# Interface mutations in a minibinder against ribosomal protein uL1

A helical tyrosine, offering both its ring and its backbone to a partner, marks the site considered here on large ribosomal subunit protein uL1 from Encephalitozoon cuniculi. Beside it lies a hydrophobic patch bordered by lysines and arginines.

Target sequence: MSKQAEEEQLAFLDSGRIIGIINQLKESEDPEKIVTIQIQVNLKGFDPRKDNKVSKDMVLPYRVRSLDKTIVIADEAHVKVCIDANLPYVPIDEISGDDKKDIRESVLKKNKFFILCPGYNKIYQLKNILRCGKTPHILRNGDDINAVFETGKKSCKLRIQDDFSVTSFTVGHTGMDSEHIYENIKVGMGLLVSYLKNGSQNLKGVMIKTDQSPPVTLY

Starting binder, 88 residues: GYDMVWDKFFEFFFENFDFDKVAEKYKGYSDEEIRRILRQKFAEYLKRIRREFADMDELELDEILEFQSELFEVLLDELIEELQARRQ

Predicted structure:
């Protein structure tokens, strides 16, 4: 789908209006708190018997979370790399053993995007980590770890399944520039519509919300 | 669910990626022949897992198996590198 066709399908995303709504939403929140901002989309026109479910990691132009929830599960070779790059990490030895369950669960619960540095000689250490149901990103030889880490900061999950009636995704937080939140919404909605069989005709409604306030209608 | 799928992956790995057994079993094989054989074994593993876990949520299973496929290729590359180093 061309960029121009996407913009026509999403013409309700006027930048002035949406940024105005974002600013009003931020003004209604406690200025000493940073809260997550989400887009909620109500859907129509699906047949659960025929239509494919959707599960996508969407990479947005700007970071979507106020707290860093990206971490490297580092082997010995990558501990120094993470220290030198000032990246959050946990040595695999600290979370892999059977006696490390409490620490492991804490690390896995606190984070959303995991960068795994596997090694053939270290694979047995991954058993307890992978069995917890997290599917990390594998760092390959030649990857730029800083670029992978930045991708994690900008990633949000989109799932459309079960009755195909509603979905949501994170677009940022109240501590961000409203223009950056708008760009995340624009790109995120474009990606969402591209996954829909009938594009914007599958949209029943679009709302923006925080955890703390009633949703505001965008479409 | 997912923990059982991972248990199967580790069973596959420990059966097929034992360095000493691979080096002895495929003595005289080229790296590309070893890659082809292990990729064939992994393809059969994937077919077996999709059959064994057919009642699991399809998206969840697909995500796990896609990650296992990526991990398998990384481990295969490293196994081959270890075999090359041993020949040096």
């Amino acid at each position: 789908m061309s960029k121009q066709a996407e913009e026509e399908q999403l013409a309700f995303l006027d930048s002035g209006r949406i940024i105005g709504i974002i600013n009003q939403l931020k003004e209604s929140e406690d200025p000493e708190k940073i809260v997550t901002i989400q887009i909620q989309v109500n859907l129509k026109g699906f047949d659960p018997r025929k239509d494919n479910k959707v599960s996508k990691d969407m990479v947005l132009p700007y970071r979507v979370r106020s707290l860093d929830k990206t971490i490297v599960i580092a082997d010995e070779a990558h501990v120094k790399v993470c220290i030198d790059a000032n990246l959050p990490y946990v040595p695999i030895d600290e979370i892999s053993g059977d006696d490390k369950k409490d620490i492991r669960e804490s690390v896995l619960k606190k984070n959303k995007f995991f960068i795994l540095c596997p090694g053939y000689n270290k694979i047995y250490q991954l058993k307890n980590i992978l069995r917890c149901g997290k599917t990390p990103h594998i760092l390959r030889n030649g990857d730029d770890i800083n670029a992978v880490f930045e991708t994690g900061k900008k990633s949000c999950k989109l799932r459309i399944q079960d009755d195909f009636s509603v979905t949501s995704f994170t677009v940022g937080h109240t501590g961000m520039d409203s223009e950056h939140i708008y760009e995340n919404i624009k790109v995120g909605m474009g990606l969402l519509v591209s996954y829909l069989k009938n594009g914007s005709q599958n949209l029943k409604g679009v709302m923006i919300k925080t955890d703390q306030s009633p949703p505001v209608t965008l479409y | 669910g997912y923990d059982m799928v991972w248990d199967k992956f580790f069973e596959f790995f420990f059966e097929n990626f034992d360095f000493d057994k691979v080096a002895e079993k495929y003595k005289g094989y080229s790296d590309e022949e070893i890659r082809r054989i292990l990729r064939q074994k992994f393809a059969e593993y994937l077919k077996r897992i999709r059959r064994e876990f057919a009642d699991m949520d399809e998206l969840e299973l697909d995500e796990i198996l896609e990650f296992q496929s990526e991990l398998f290729e990384v481990l295969l590359d490293e196994l081959i590198e270890e075999l090359q180093a041993r020949r040096q």

All structures and outcomes here reflect a computed view of the interface, not a laboratory measurement.

At the start, that tyrosine, target Tyr120, is surrounded by residues from binder helices 1, 2 and 4. Helix 1 also lies along the target from Ile123 to Gly133, while helix 4 covers target Pro118, Pro136 and Ile138 and forms salt bridges to Arg140 and Arg159. Each round mutates the current lead, initially the starting binder, and is judged against it.

Round 1. The predicted effect of Phe67Trp + Glu82Asn on binding is detrimental. Both mutations lie in helix 4. The tryptophan keeps the phenylalanine's contacts with target Leu130, Thr135, Pro136 and Ile138, reaches Leu116 and hydrogen bonds to the Pro136 backbone. Asn82, like the glutamate, only grazes target Tyr120. Binder Glu70 stops resting against target Ile138 and Arg140, so the larger ring may disturb its neighbors, but neither mutation can be blamed alone.

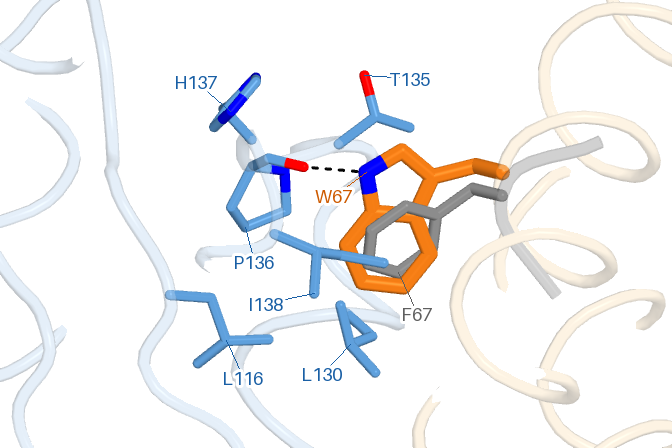
Phe67Trp near target Leu116, Leu130, Pro136 and Ile138, with the old side chain in gray, the new one in orange and target residues in blue. These views use one predicted model apiece and draw its polar contacts as dashes; only those that persist from model to model count as bonds in the text.

Round 2. With Leu59Thr + Glu70Ile in place, predicted binding falls. In helix 4, Thr59 stays against target Lys53 and adds a hydrogen bond to its backbone. Ile70 still touches target Ile138 but gives up the glutamate's packing and salt bridge with Arg140. Losing that charge pair is a plausible cost, although the two mutations are not separated here.

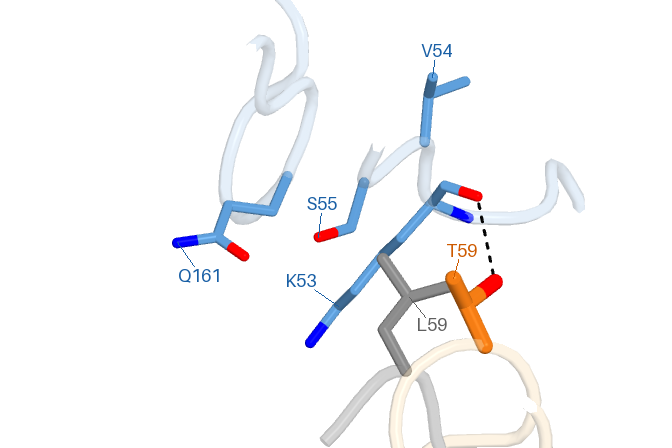
Leu59Thr beside target Lys53, Val54, Ser55 and Gln161.

Round 3. Asp3Ala + Glu82Leu is predicted to be an improvement. In helix 1, Ala3 touches target Arg131 as the aspartate did. In helix 4, Leu82 settles against target Tyr120, where the glutamate only brushed Tyr120 and Asn121, and binder Phe13 gains contact with target Tyr124. A nonpolar side chain against the tyrosine ring is an appealing explanation, though the alanine may contribute. Both mutations are carried forward.

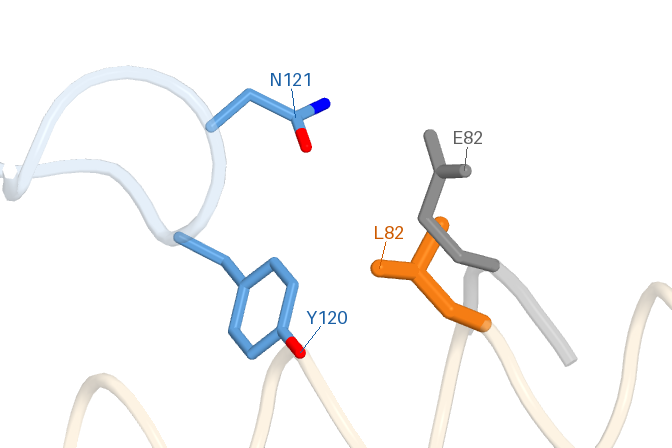
Glu82Leu beside target Tyr120 and Asn121.

Round 4. For Phe17Tyr, the predicted outcome is essentially no change in affinity. Either ring at this helix 1 position lies against target Tyr120, and the hydrogen bond from the binder backbone to that residue persists. The added hydroxyl finds no evident partner, which may be why it brings no benefit. The current lead is unchanged.

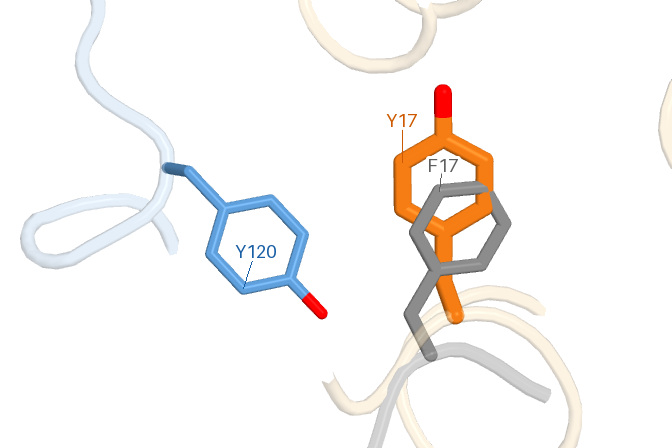
Phe17Tyr next to target Tyr120.

Round 5. The computed effect of Glu70Ile alone is detrimental. Both side chains contact target Ile138, so the local packing does not explain the loss. Glu70 pairs with target Arg140 in the starting model, though not in that of the current lead, and its negative charge may still suit this basic neighborhood. The glutamate stays.

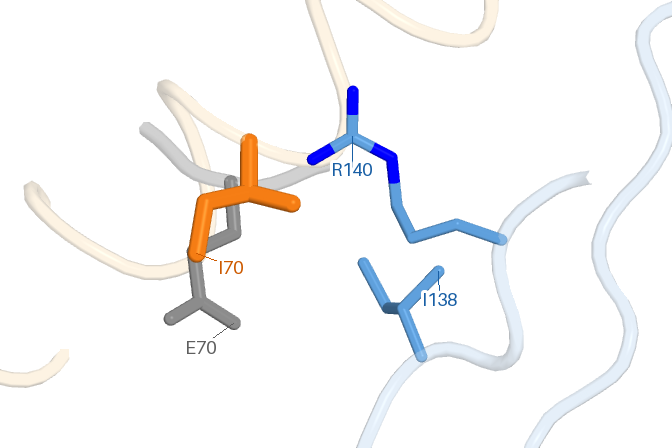
Glu70Ile near target Ile138 and Arg140.

Round 6. With Phe17Met in place, predicted binding rises. The methionine preserves the backbone hydrogen bond to target Tyr120 but lacks the phenylalanine's packing against it. No new contact accounts for the gain. One possibility is that a flexible side chain is easier to accommodate than a ring among the binder residues around the tyrosine. Met17 joins the current lead.

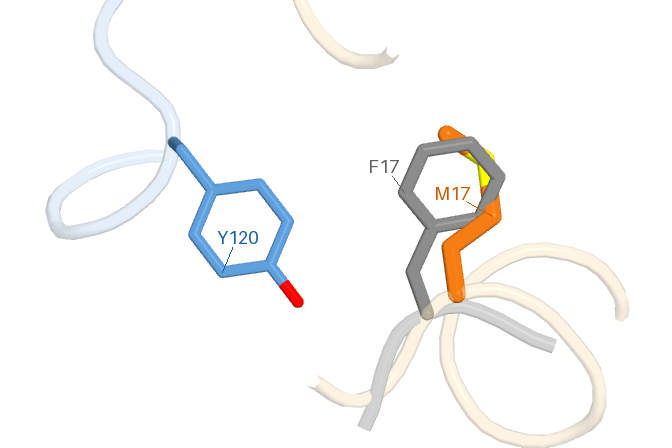
Phe17Met next to target Tyr120.

Round 7. Glu78Gln is expected to be a wash. The helix 4 glutamate lies against target Gly119 and Tyr120 and hydrogen bonds to the Tyr120 backbone. Glutamine does the same and, since an amide can also donate, adds a bond to the backbone of target Pro118. The charge appears dispensable, but the extra bond brings no net benefit and the mutation is not kept.

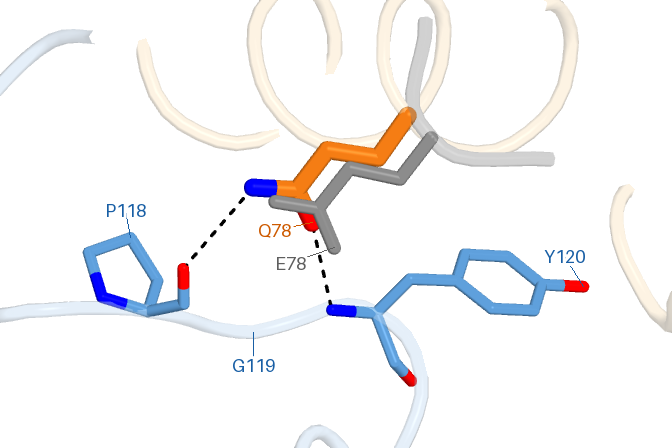
Glu78Gln beside target Pro118, Gly119 and Tyr120.

Round 8. For Glu60Trp, the predicted outcome is a slight gain of affinity. The glutamate, early in helix 4, has no consistent target contact, whereas the tryptophan rests against target Arg159. Aromatic rings often associate favorably with arginine, which could account for the small advantage. Binder Tyr2 loses contact with target Arg131. Trp60 is carried forward.

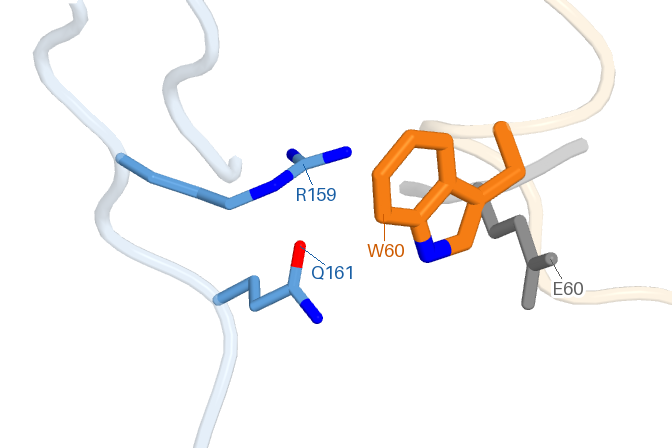
Glu60Trp near target Arg159 and Gln161.

Round 9. The modelled effect of Asp18Leu on binding is neutral. The aspartate, in a binder loop, only skims target Tyr120, and the leucine makes similarly marginal contact with Tyr120 and Tyr124. The position seems too peripheral for a hydrophobic side chain to bury much surface. The current lead keeps Asp18.

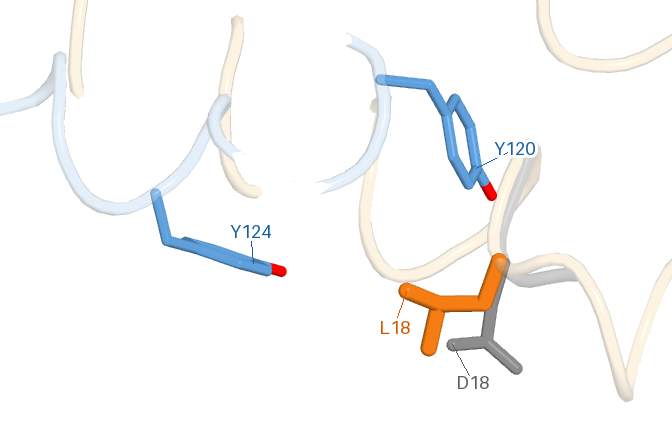
Asp18Leu near target Tyr120 and Tyr124.

Round 10. With Glu63Ser in place, predicted binding stays level. The helix 4 glutamate hydrogen bonds to target Ser55 and forms a salt bridge with Arg159, and the shorter serine replaces these with a hydrogen bond to Arg159. Binder Trp60 leaves that arginine, while binder Tyr2 gains target Arg131 and Cys132. The salt bridge appears replaceable, but the serine is not adopted.

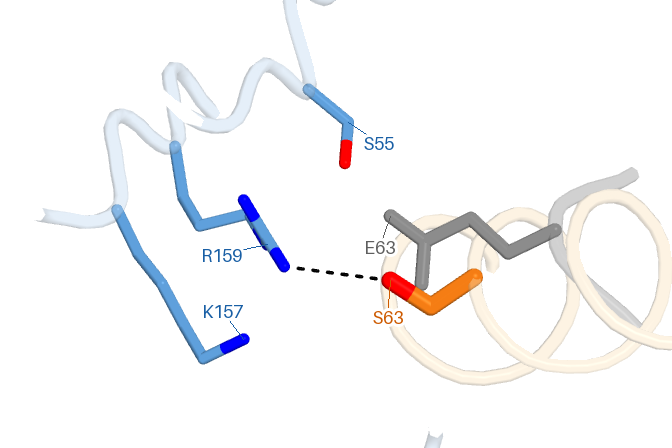
Glu63Ser beside target Ser55, Lys157 and Arg159.

Round 11. Leu82Phe is predicted to be a setback. The phenylalanine still touches target Tyr120, but binder Phe13 loses contact with target Tyr120 and Tyr124, and binder Phe10 also parts from Tyr124. A larger, rigid side chain on helix 4 may alter how helix 1 sits against these tyrosines. Leu82 is retained.

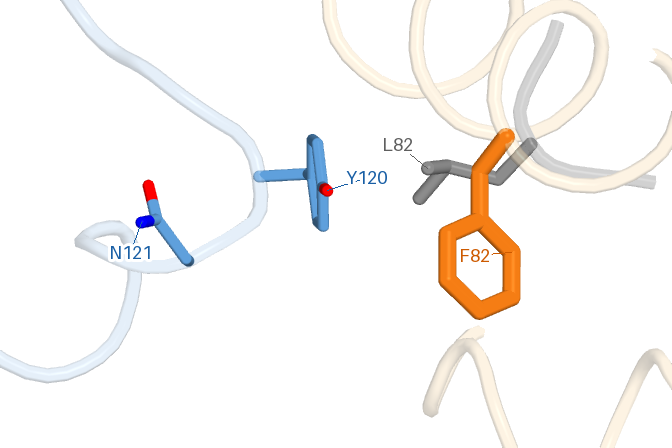
Leu82Phe beside target Tyr120 and Asn121.

Round 12. For Leu82Tyr, the predicted outcome is a loss of affinity. Where the leucine rests on target Tyr120, the new side chain makes no lasting contact with the target. Binder Phe10 and Phe13 again lose target Tyr124, and Phe10 also loses target Leu130. Both aromatic replacements thus suggest that leucine's shape fits better here, and it remains in the current lead.

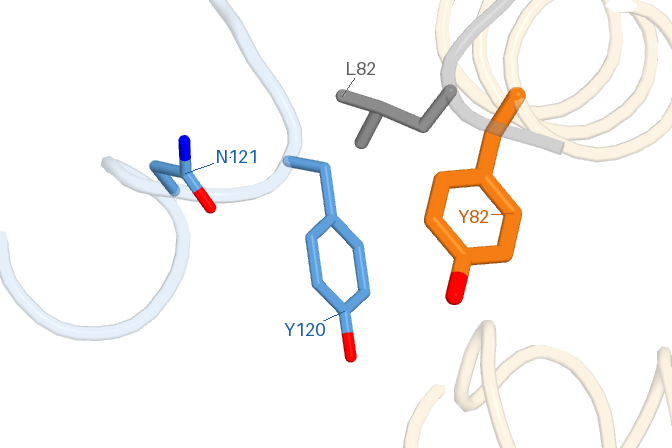
Leu82Tyr near target Tyr120 and Asn121.

Round 13. The computed effect of Glu78Met on binding is neutral. Methionine gives up the hydrogen bond to the target Tyr120 backbone and lies against Pro118 and Tyr120. Binder Phe19 also loses its packing and backbone bond with that tyrosine. New nonpolar contact may offset these losses, and, as with glutamine, the position appears tolerant. Glu78 stays.

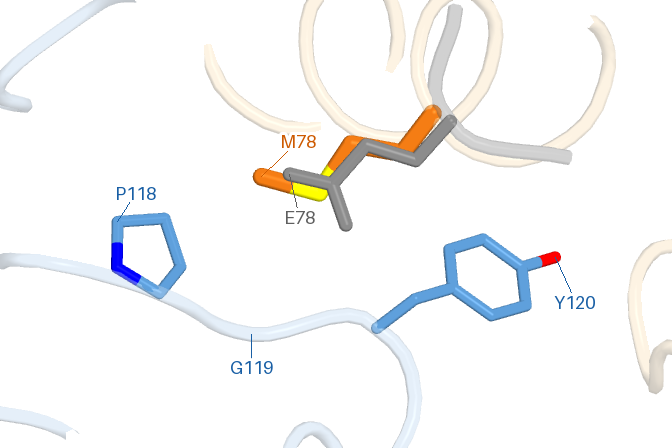
Glu78Met beside target Pro118, Gly119 and Tyr120.

Round 14. Met17Trp is expected to be a slight setback. The tryptophan keeps the backbone hydrogen bond to target Tyr120 and restores packing against it, but binder Phe10 and Phe13 lose target Tyr124. Phenylalanine, tyrosine and tryptophan all touch Tyr120 from this position, yet the predictions prefer methionine, suggesting that a ring here costs more than its contact returns. Met17 is kept.

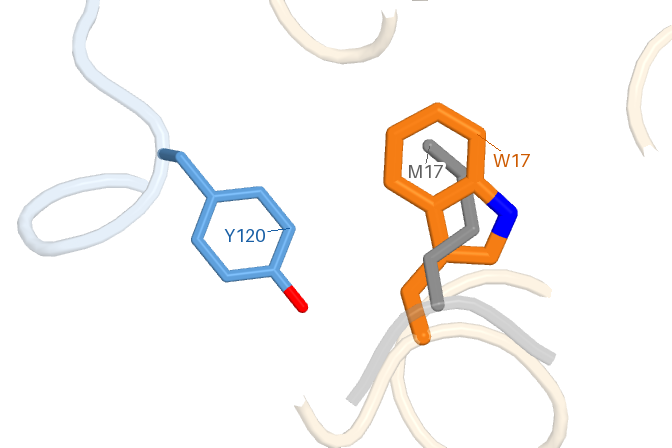
Met17Trp next to target Tyr120.

Round 15. With Phe67Met + Leu82Thr in place, predicted binding falls. Met67 reaches the same target residues as the phenylalanine, namely Leu130, Thr135, Pro136 and Ile138, though it may cover them less fully. The shorter, more polar Thr82 fails to maintain the leucine's contact with target Tyr120. Either change could be responsible, and neither is carried forward.

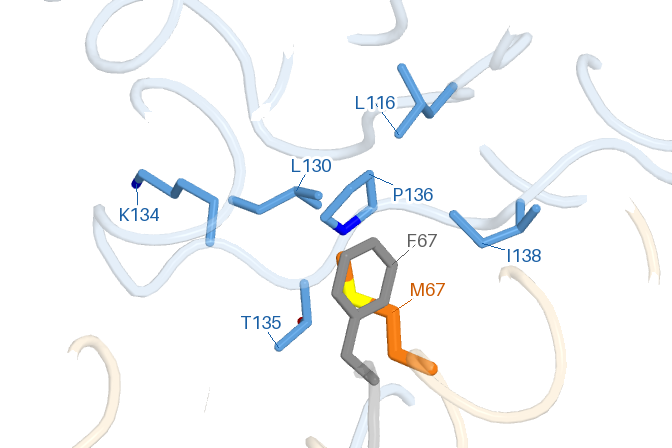
Phe67Met among target Leu130, Thr135, Pro136 and Ile138.

Round 16. For Leu59Ser + Leu71Met, the predicted outcome is a loss of affinity. Leu59 lies across target Lys53, Val54 and Ser55, whereas serine touches Asn52 and hydrogen bonds to the Lys53 backbone. In the middle of helix 4, Met71 keeps target Ile123 and Ile138 but trades Pro118 for Leu130. Binder Trp6 and Glu63 also lose hydrogen bonds to the target. Poorer nonpolar fit at either position could explain the result, and both leucines stay.

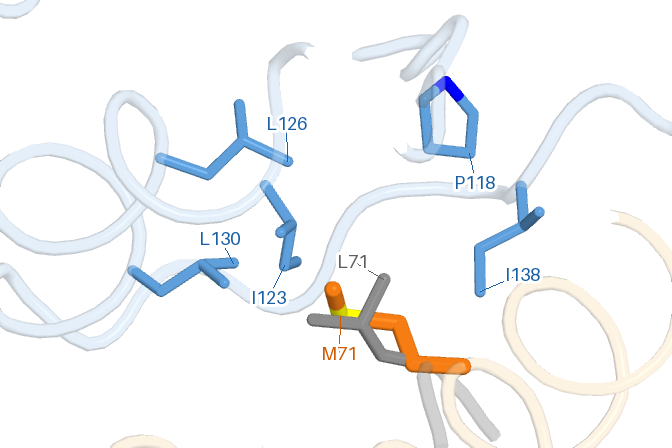
Leu71Met among target Pro118, Ile123, Leu130 and Ile138.

Round 17. The predicted effect of Tyr2Arg on binding is probably detrimental. At the start of helix 1, the arginine keeps the tyrosine's contact with target Gly133 and adds hydrogen bonds to the Gly133 backbone and to Thr135. However, binder Ala3 and Trp6 lose target Arg131, and Trp6 no longer bonds to the target Leu130 backbone. A positive charge near Arg131 may unsettle this end of the helix. The mutation is not kept.

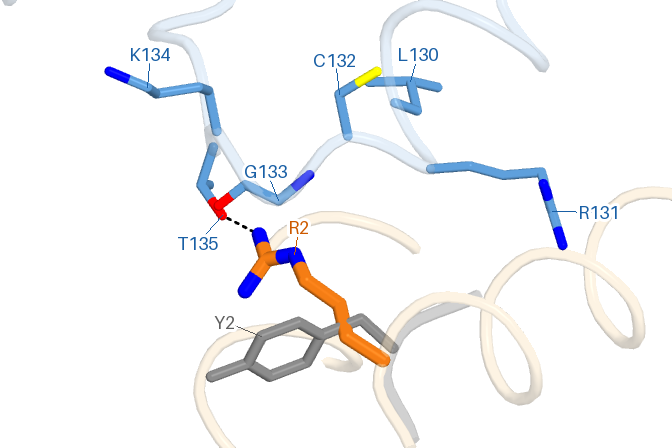
Tyr2Arg near target Leu130, Arg131, Gly133 and Thr135.

The best design of the series carries Asp3Ala + Phe17Met + Glu60Trp + Glu82Leu. It ranks far above the start in predicted binding, and its interface is modelled with moderate confidence.

Final sequence: GYAMVWDKFFEFFFENMDFDKVAEKYKGYSDEEIRRILRQKFAEYLKRIRREFADMDELWLDEILEFQSELFEVLLDELIELLQARRQ

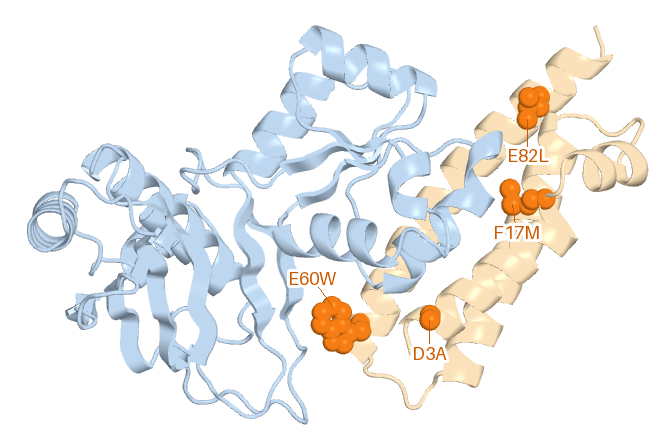
The whole final complex, with the target in pale blue, the binder in pale orange and side chains that differ from the start as orange spheres.

The predictions favor a binder that surrounds target Tyr120 and covers the neighboring hydrophobic surface. Binder Phe13, Phe19, Leu75, Leu79 and Leu82 enclose the tyrosine, and the backbones of residues 17 and 19 hydrogen bond to it. Leucine is preferred at position 82 and methionine at 17, in both cases over aromatic rings. Binder Trp6, Phe10, Phe67 and Leu71 together cover target Ile123, Leu130 and Ile138. Of these, the first two are never varied, and the others, like Leu59, are replaced only in unfavorable pairs, so keeping them is prudent but not individually tested.

At the basic rim, the predictions favor binder Glu70 near target Arg140 and, slightly, binder Trp60 against target Arg159. Binder positions 18, 63 and 78 tolerate the substitutions tried. The changes to avoid are a ring at 82, isoleucine at 70 and probably arginine at 2. An added hydrogen bond does not by itself signal better predicted binding, and any new contact should be weighed against the packing lost elsewhere.